The site on the osmotically inducible protein OsmC from Synechococcales poses a problem of mixed chemistry. Its strands display small hydrophobic and hydroxyl-bearing side chains among charged ones, bordered by a proline-containing loop and a polar stretch of helix. An antibody Fv has to cover the nonpolar patches while finding partners for the polar groups it buries. All structures and effects described here come from computation, and none has been measured in an experiment.

Target sequence: MTSRTFQFRLRSSQGGPELTSQSVELERLSEEGDWQPQNPSLSTPPFRLHLIALLLCLHVHLISEARERQIPLQQVLADLSVTVSNSWDLEAVVAAFQLRLDPGASAEARAHASDEAIGAMRQRMQHSPVPRNRPAAVPMTLTIALQN

Starting design: VH: DVQLQESGPSLVKPSQTLSLTCSVTGDSIRAGFWSWIRKFPGNRLEYMGYVSGEGLTLYNPSLKSRISITRDTSKNQYYLDLNSVTTEDTATYYCANELLDYWGQGTLVTVSA VL: DIVLTQSPATLSVTPGNSVSLSCRASQSISNDLHWYQQKSHESPRLLIKAASTRNSGIPSRFSGSGSGTDFTLSINSVETEDFGMYFCQQTYNVPFTFGGGTKLEIK

Folding the sequences together gives this model.
């Protein structure tokens, strides 16, 4: 009955036509309500590593899809919420990505981020290795929104 | 136990802004995603949008020019503002958590002159 | 927008009999389909998530099946408390959409 929620957020920035990562910051919401930087290591609880892997896999594939489609991506903001039972069973995964395009990009370049492209990217991200290998009974809701 | 409760006016005049509050108890809205859904006469449900604990939003495109969903984590409340309402916005409005497994009781809002 | 078409619109059943409710999506939505029950004067209640997984506390007489475009909610041996509205919902693409509902009523 008593579920608990793990909350992570990610912020990254990209530059150039290859969308080279300039920064990637990952944080977890503590029980005290503070965002704590995450620096995964061999001492990180394995279940937390699993949850981090979900978010990072989605992010890596988002960047790859945006690069292939020549989307002028400048910044990514993401939230991941994972609901877990008392017995450590996953119950649900919800991820939301907000994309900010380079304000200096041409109208033609910005048009690469069409609704159809975003939908295709979302499907490829859900099909990426870590998300696709979650148990079939665990729903994943993934949304991508353009900001600006 | 998570509880959600809607509050706000039950009658709104056309062209005004419909404003509702969802008060959440039993959990913090700093985590998760917090939704508004409405049910029209005739049993049609419409997902309106969400706000995340850190303020990221997503709106149903059909409402995008009129809708705003915000939150105040210090009050553990989140809000719906729907601008320029018409009689077609008459509905029962629900707040719900991200999994839609905890819902408020719903509040009927009638738009009428 | 992904349209979910529920059928039948109304289903009359004698308690003790079994029923199946249909939800058809206008495109493949994998298993991102969820079922809700709403009784008169109550809020919706999540029954089935991810097409086939019962939510916590839901009686075993409720089951879900299907993937892609065709989904079914089955209720074995309907009880009097089961009468009300049933909705399907997809979370595959934005905007998330609901079906038009099936009313389950006593025959």
């Amino acid at each position: 009955m008593t579920s608990r929620t793990f909350q992570f957020r990610l912020r990254s920035s990209q530059g150039g036509p290859e969308l080279t990562s300039q920064s990637v910051e990952l944080e977890r919401l503590s029980e005290e309500g503070d965002w704590q930087p995450q620096n995964p290591s061999l001492s990180t609880p394995p279940f937390r590593l699993h949850l981090i892997a979900l978010l990072l896999c989605l992010h890596v594939h988002l960047i790859s899809e945006a690069r292939e489609r020549q989307i002028p991506l400048q910044q990514v903001l993401a939230d991941l919420s994972v609901t877990v039972s008392n017995s450590w069973d996953l119950e649900a995964v919800v991820a939301a990505f907000q994309l900010r395009l380079d304000p200096g990009a041409s109208a033609e370049a910005r048009a690469h981020a069409s609704d159809e492209a975003i939908g295709a990217m979302r499907q490829r991200m859900q099909h990426s290795p870590v998300p696709r290998n979650r148990p079939a009974a665990v729903p994943m809701t993934l949304t991508i929104a353009l900001q600006n | 136990d998570v509880q959600l409760q809607e509050s706000g006016p039950s009658l709104v005049k056309p062209s005004q802004t419909l404003s509702l509050t969802c008060s959440v108890t039993g959990d913090s809205i700093r985590a998760g995603f917090w939704s508004w859904i409405r049910k029209f006469p005739g049993n049609r449900l419409e997902y309106m949008g969400y706000v995340s604990g850190e303020g990221l939003t997503l709106y149903n495109p059909s409402l995008k020019s009129r809708i705003s969903i915000t939150r105040d984590t210090s009050k553990n409340q989140y809000y719906l503002d729907l601008n320029s309402v018409t009689t077609e916005d008459t509905a029962t409005y629900y707040c719900a958590n991200e999994l839609l497994d905890y819902w408020g009781q719903g509040t009927l809002v009638t738009v009428s002159a | 927008d992904i349209v979910l078409t529920q059928s039948p619109a109304t289903l009359s059943v004698t308690p003790g009999n079994s029923v199946s409710l249909s939800c058809r999506a206008s495109q493949s939505i994998s298993n991102d389909l969820h079922w809700y029950q709403q009784k008169s004067h109550e809020s919706p209640r999540l029954l089935i998530k991810a097409a086939s997984t019962r939510n916590s506390g839901i009686p075993s007489r409720f089951s879900g099946s299907g993937s892609g475009t065709d989904f079914t909610l089955s209720i074995n041996s309907v009880e009097t408390e089961d009468f009300g509205m049933y909705f399907c919902q997809q979370t595959y693409n934005v905007p998330f959409t609901f079906g038009g509902g099936t009313k389950l009523e006593i025959k």

Residues are numbered sequentially along each chain, with no antibody numbering scheme. Each trial edits the reference, meaning the best design so far, and is compared with it.

Trial 1. What does VL Asp32Tyr, in CDR-L1, do?

Result: The variant scores far below the reference and is dropped. VL Asp32 only grazes target Gln126 and Met140, and with Tyr the complex cannot be modelled reliably. The ring may be too bulky here, but there are no dependable new contacts to confirm that.

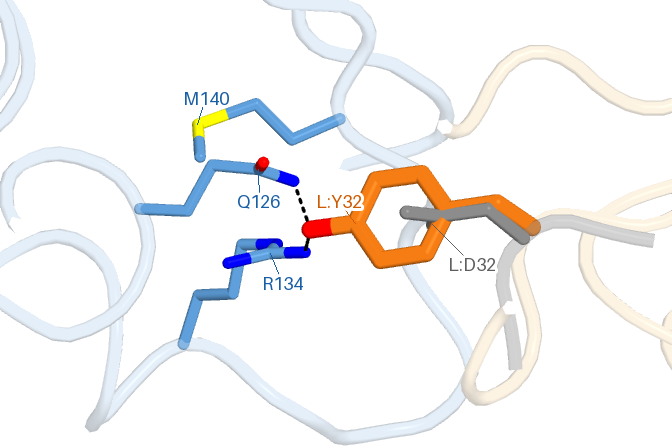
VL Asp32Tyr near target Gln126, Arg134 and Met140, with the old side chain in gray, the new one in orange and target residues in blue. Throughout, dashed lines are the polar contacts of just the one model drawn; some don't hold up in repeat predictions, and the text doesn't count them.

Trial 2. How does VH Glu98Gln + VL Ser30Asp fare?

Result: Predicted affinity increases, and both edits are carried forward. In CDR-H3, VH Glu98 hydrogen-bonds to target Ser81 and rests against target Val94, whereas Gln merely brushes that valine. In CDR-L1, VL Ser30 has no persistent partner, but Asp hydrogen-bonds to target His127. VL Asn93 also settles against target Arg122. Removing a charge beside a hydrophobic patch could help, as could the new bond to the helix; this trial cannot separate the two.

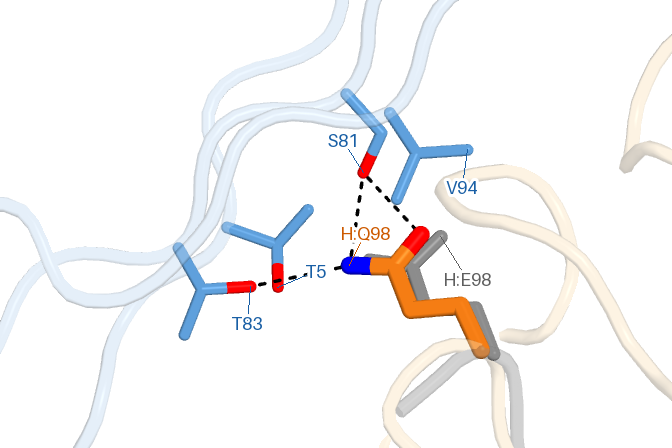
VH Glu98Gln with target Thr5, Ser81, Thr83 and Val94.

Trial 3. What follows from VH Leu99Ile, in CDR-H3?

Result: The edit is predicted to be neutral, so Leu stays. Leu lies against target Thr83 and Ala92, while Ile retains only the alanine contact. The position seems to accept either branching pattern in a hydrophobic side chain of this size.

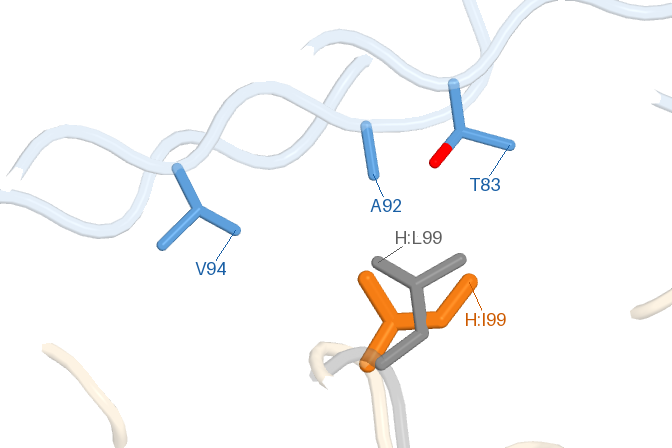
VH Leu99Ile with target Thr83, Ala92 and Val94.

Trial 4. What is the effect of VL Val94Phe, in CDR-L3?

Result: This design scores above the reference and replaces it. Val hardly reaches target Thr143, whereas Phe sits against it, probably filling space left open by the smaller residue. Elsewhere, VH Tyr50 gains packing with target Thr143, VH Leu58 meets target Ala145, and VL Asp32 hydrogen-bonds to target Gln126.

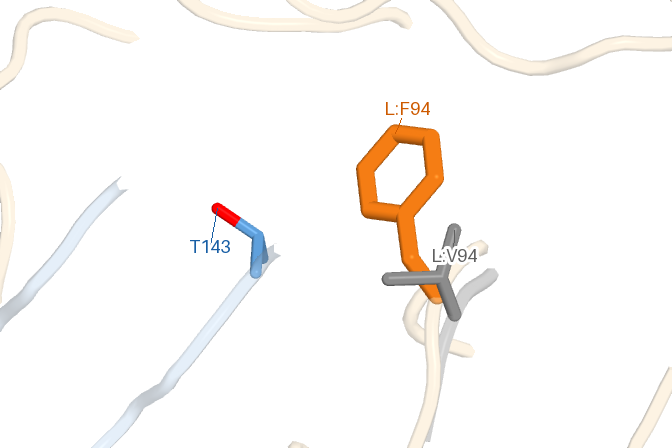
VL Val94Phe beside target Thr143.

Trial 5. How does VH Phe33Leu, in CDR-H1, compare?

Result: Predicted affinity is essentially unchanged, and Phe is retained. The ring spans target Asp79, Ser81, Val94 and Ala96; Leu covers just the hydrophobic pair. Hydrogen bonds from the VH Gly32 backbone to target Gln7 and from VH Ser52 to target Asp79 disappear, and VH Glu54 comes close to the like charge of that aspartate. The contacts do not explain why these changes cost so little.

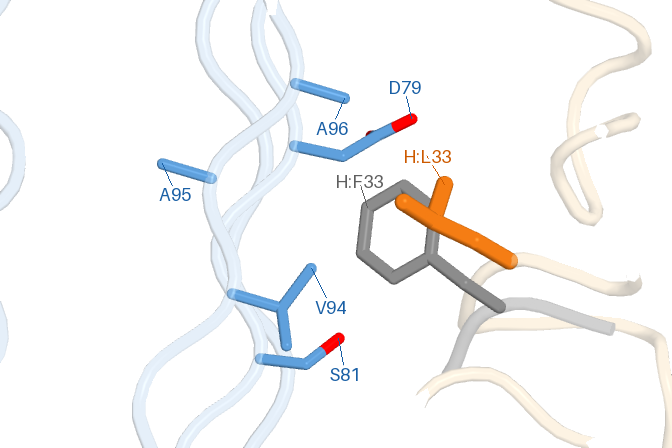
VH Phe33Leu with target Asp79, Ser81, Val94 and Ala96.

Trial 6. What happens with VL Asp32Leu?

Result: The edit is predicted to be beneficial and joins the reference. Asp's hydrogen bond to target Gln126 gives way to Leu's contact with target Pro139, and VL Tyr92 loses its hold on target Gln123. A medium-sized aliphatic group plausibly suits the nonpolar proline ring and costs less to strip of water than a carboxylate, without the bulk of Tyr.

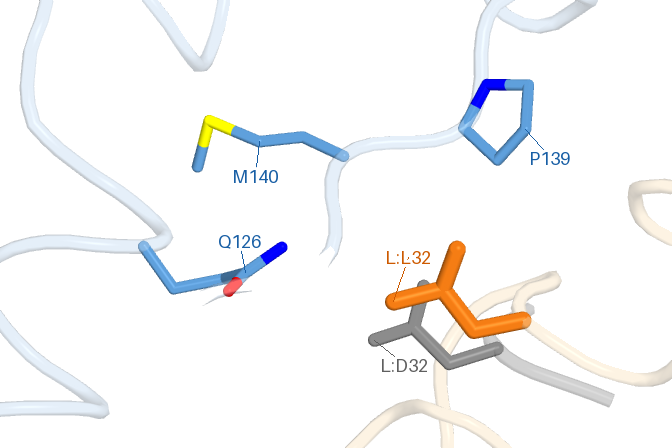
VL Asp32Leu with target Gln126, Pro139 and Met140.

Trial 7. What does VL Gln27His, in CDR-L1, change?

Result: The variant scores level with the reference, which keeps Gln. Neither side chain makes lasting contact with the target, so the position probably contributes little to the interface.

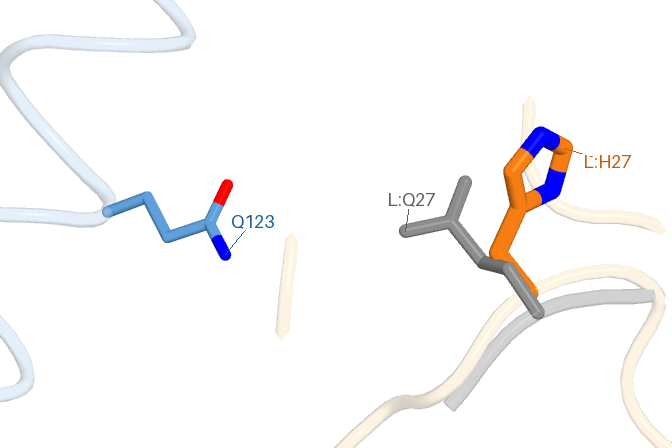
VL Gln27His, shown with target Gln123.

Trial 8. What comes of VH Glu54Gln + VL Asn31Trp?

Result: Predicted affinity decreases, and neither edit is kept. In CDR-H2, VH Glu54 forms a salt bridge with target Arg9 and a hydrogen bond with target Trp35. Gln stays against the arginine but bonds instead to target Asp79 and the backbone of target Ala78. In CDR-L1, VL Asn31 hydrogen-bonds to the backbone of target Ala136, while Trp finds no stable partner. VL Lys49 also loses its bond to the target Glu91 backbone, although VH Gln98 and VL Tyr92 gain bonds. The lost backbone anchors may matter, but the decline cannot be assigned to either edit alone.

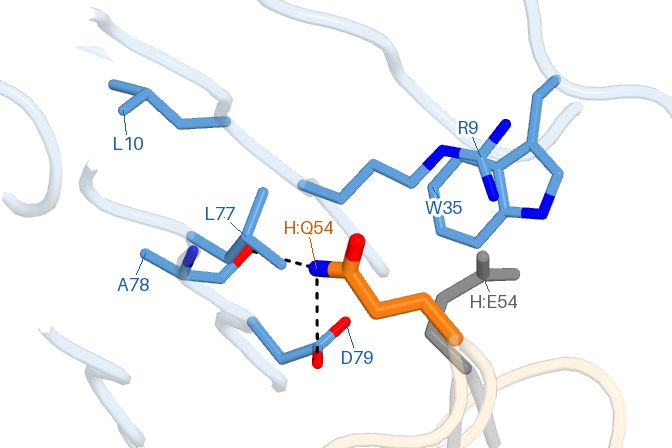
VH Glu54Gln with target Arg9, Trp35, Ala78 and Asp79.

Trial 9. How does VH Glu54Ser fare on its own?

Result: It scores above the reference and is adopted. The salt bridge to target Arg9 and the hydrogen bond to target Trp35 go, though Ser still touches the tryptophan. Ser bonds to target Asp79 through both its backbone and its hydroxyl, and VH Ser52 draws against the same residue. A small, uncharged residue probably lets the loop approach this aspartate without repulsion, outweighing the lost ion pair.

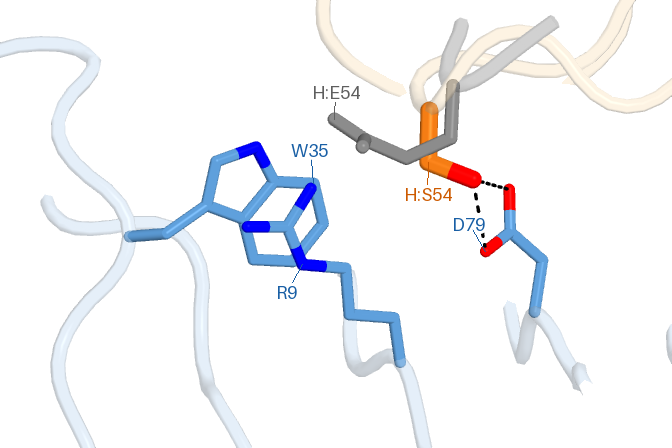
VH Glu54Ser with target Arg9, Trp35 and Asp79.

Trial 10. What is the effect of VH Ser52Asp, in CDR-H2?

Result: The edit is predicted to be deleterious, and Ser remains. Its hydrogen bond to target Asp79 is replaced by a close encounter between carboxylates. The backbone bond from VH Ser54 to that aspartate is lost too, along with contacts from VH Tyr50 to target Ala96 and VH Leu56 to target Ala78. Repulsion likely disturbs the loop's fit.

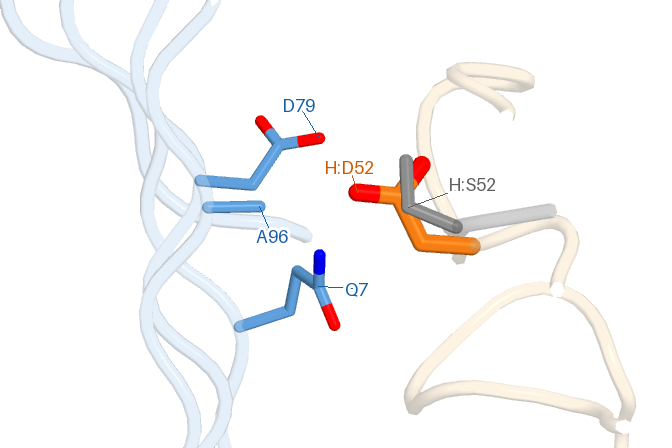
VH Ser52Asp with target Gln7, Asp79 and Ala96.

Trial 11. What does VH Ser52Tyr do at the same position?

Result: Predicted affinity decreases sharply, so the edit is discarded. Ser nestles against target Asp79, but the Tyr variant yields no trustworthy binding arrangement. Tyr also has a hydroxyl, yet carries it on a large ring for which there is presumably no room.

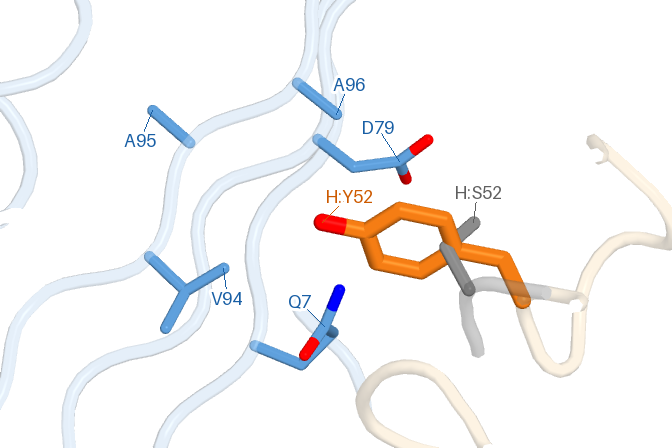
VH Ser52Tyr with target Gln7, Asp79, Val94 and Ala96.

Trial 12. How does VL Leu32Ile compare?

Result: The two designs score about equally, and the reference keeps Leu. Ile gives up the contact with target Pro139 and only skims target Gln126, Arg134 and Met140. This suggests that Leu's advantage over Asp owes more to being uncharged and moderate in size than to the proline contact itself.

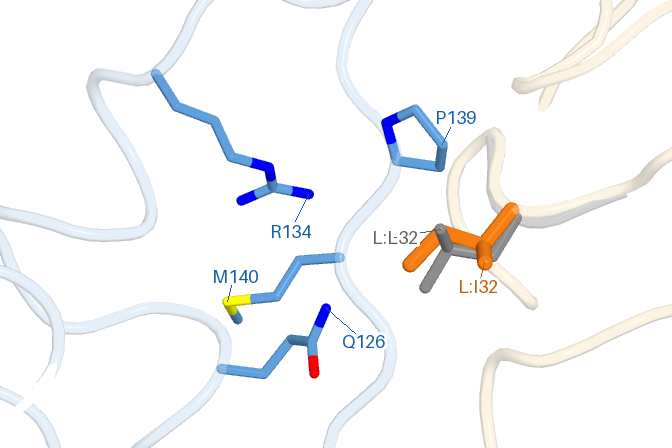
VL Leu32Ile with target Gln126, Arg134, Pro139 and Met140.

Trial 13. What follows from VH Ala31Gly, in CDR-H1?

Result: The edit is predicted to be neutral and is not taken up. Ala leans on target Gln7, whereas Gly makes only glancing contact with it and target Leu29. VH Arg30 gains contact with that leucine and VL Tyr92 bonds to target Gln123, while VL Lys49 and VL Thr53 loosen from target Pro139 and Ala137. These shifts may offset one another.

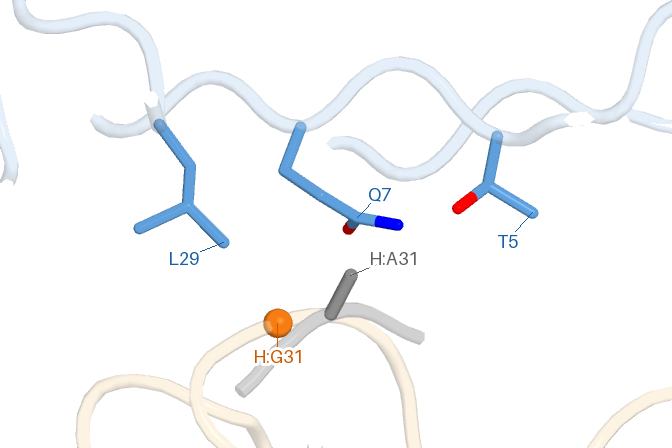
VH Ala31Gly with target Thr5, Gln7 and Leu29.

Trial 14. What happens with VH Ser54Gly?

Result: Predicted affinity holds steady, and Ser stays. Gly loses the contact with target Trp35 and the side-chain bond to target Asp79, but preserves the backbone bond, while VH Leu56 gains contact with target Ala96. The hydroxyl thus appears dispensable, supporting the idea that small size and absence of negative charge matter most here.

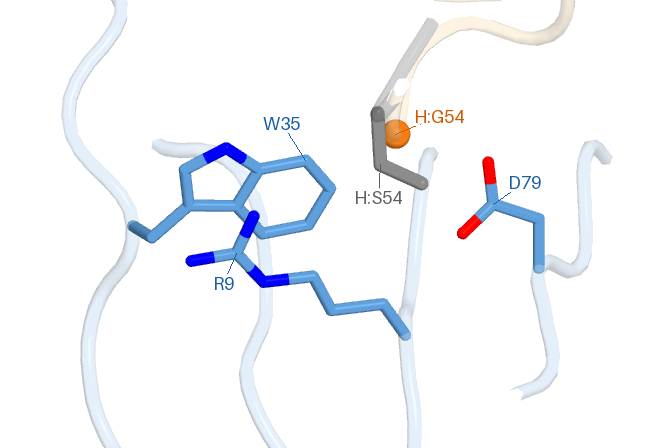
VH Ser54Gly with target Arg9, Trp35 and Asp79.

The best design overall is the reference from trial 9, carrying VH Glu54Ser + VH Glu98Gln + VL Ser30Asp + VL Asp32Leu + VL Val94Phe. It scores far above the starting design, and its interface is modelled with confidence.

Final design: VH: DVQLQESGPSLVKPSQTLSLTCSVTGDSIRAGFWSWIRKFPGNRLEYMGYVSGSGLTLYNPSLKSRISITRDTSKNQYYLDLNSVTTEDTATYYCANQLLDYWGQGTLVTVSA VL: DIVLTQSPATLSVTPGNSVSLSCRASQSIDNLLHWYQQKSHESPRLLIKAASTRNSGIPSRFSGSGSGTDFTLSINSVETEDFGMYFCQQTYNFPFTFGGGTKLEIK

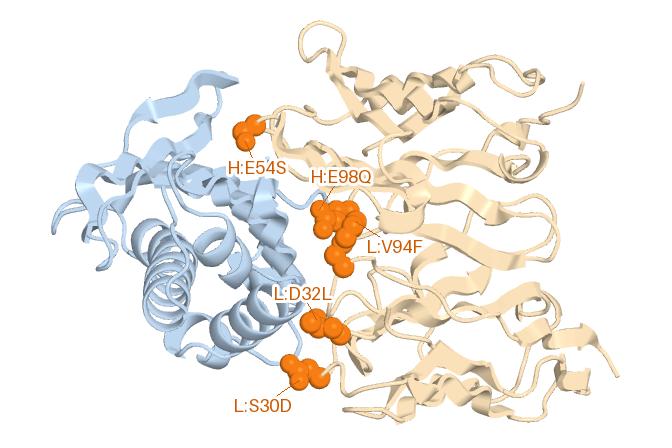
The whole final complex, with the target in pale blue, the binder in pale orange and side chains that differ from the start as orange spheres.

Around target Asp79, the predictions favor small, uncharged residues: Ser at VH 52, and Ser or Gly at VH 54, where the backbone supplies a hydrogen bond. Over the strands they favor hydrophobic cover, with Phe or Leu at VH 33 on target Val94 and Ala96, Leu or Ile at VH 99 on target Ala92, and Phe at VL 94 on target Thr143. Between the target's helix and its Pro139 loop, VL 32 is best served by Leu or Ile. Gln at VH 98 and Asp at VL 30, facing target His127, are favored as a pair.

The modelled interface also rests on VH Tyr50 bonding to target Thr143, VH Leu56 and VL Phe96 covering the strands, VL Tyr92 and Asn93 holding target Arg122, and VL Asn31 and Lys49 bonding to the target backbone, although none of these was tested alone. The predictions argue against acidic side chains at VH 52 or 54, against Tyr at VH 52 or VL 32, and against combining Gln at VH 54 with Trp at VL 31.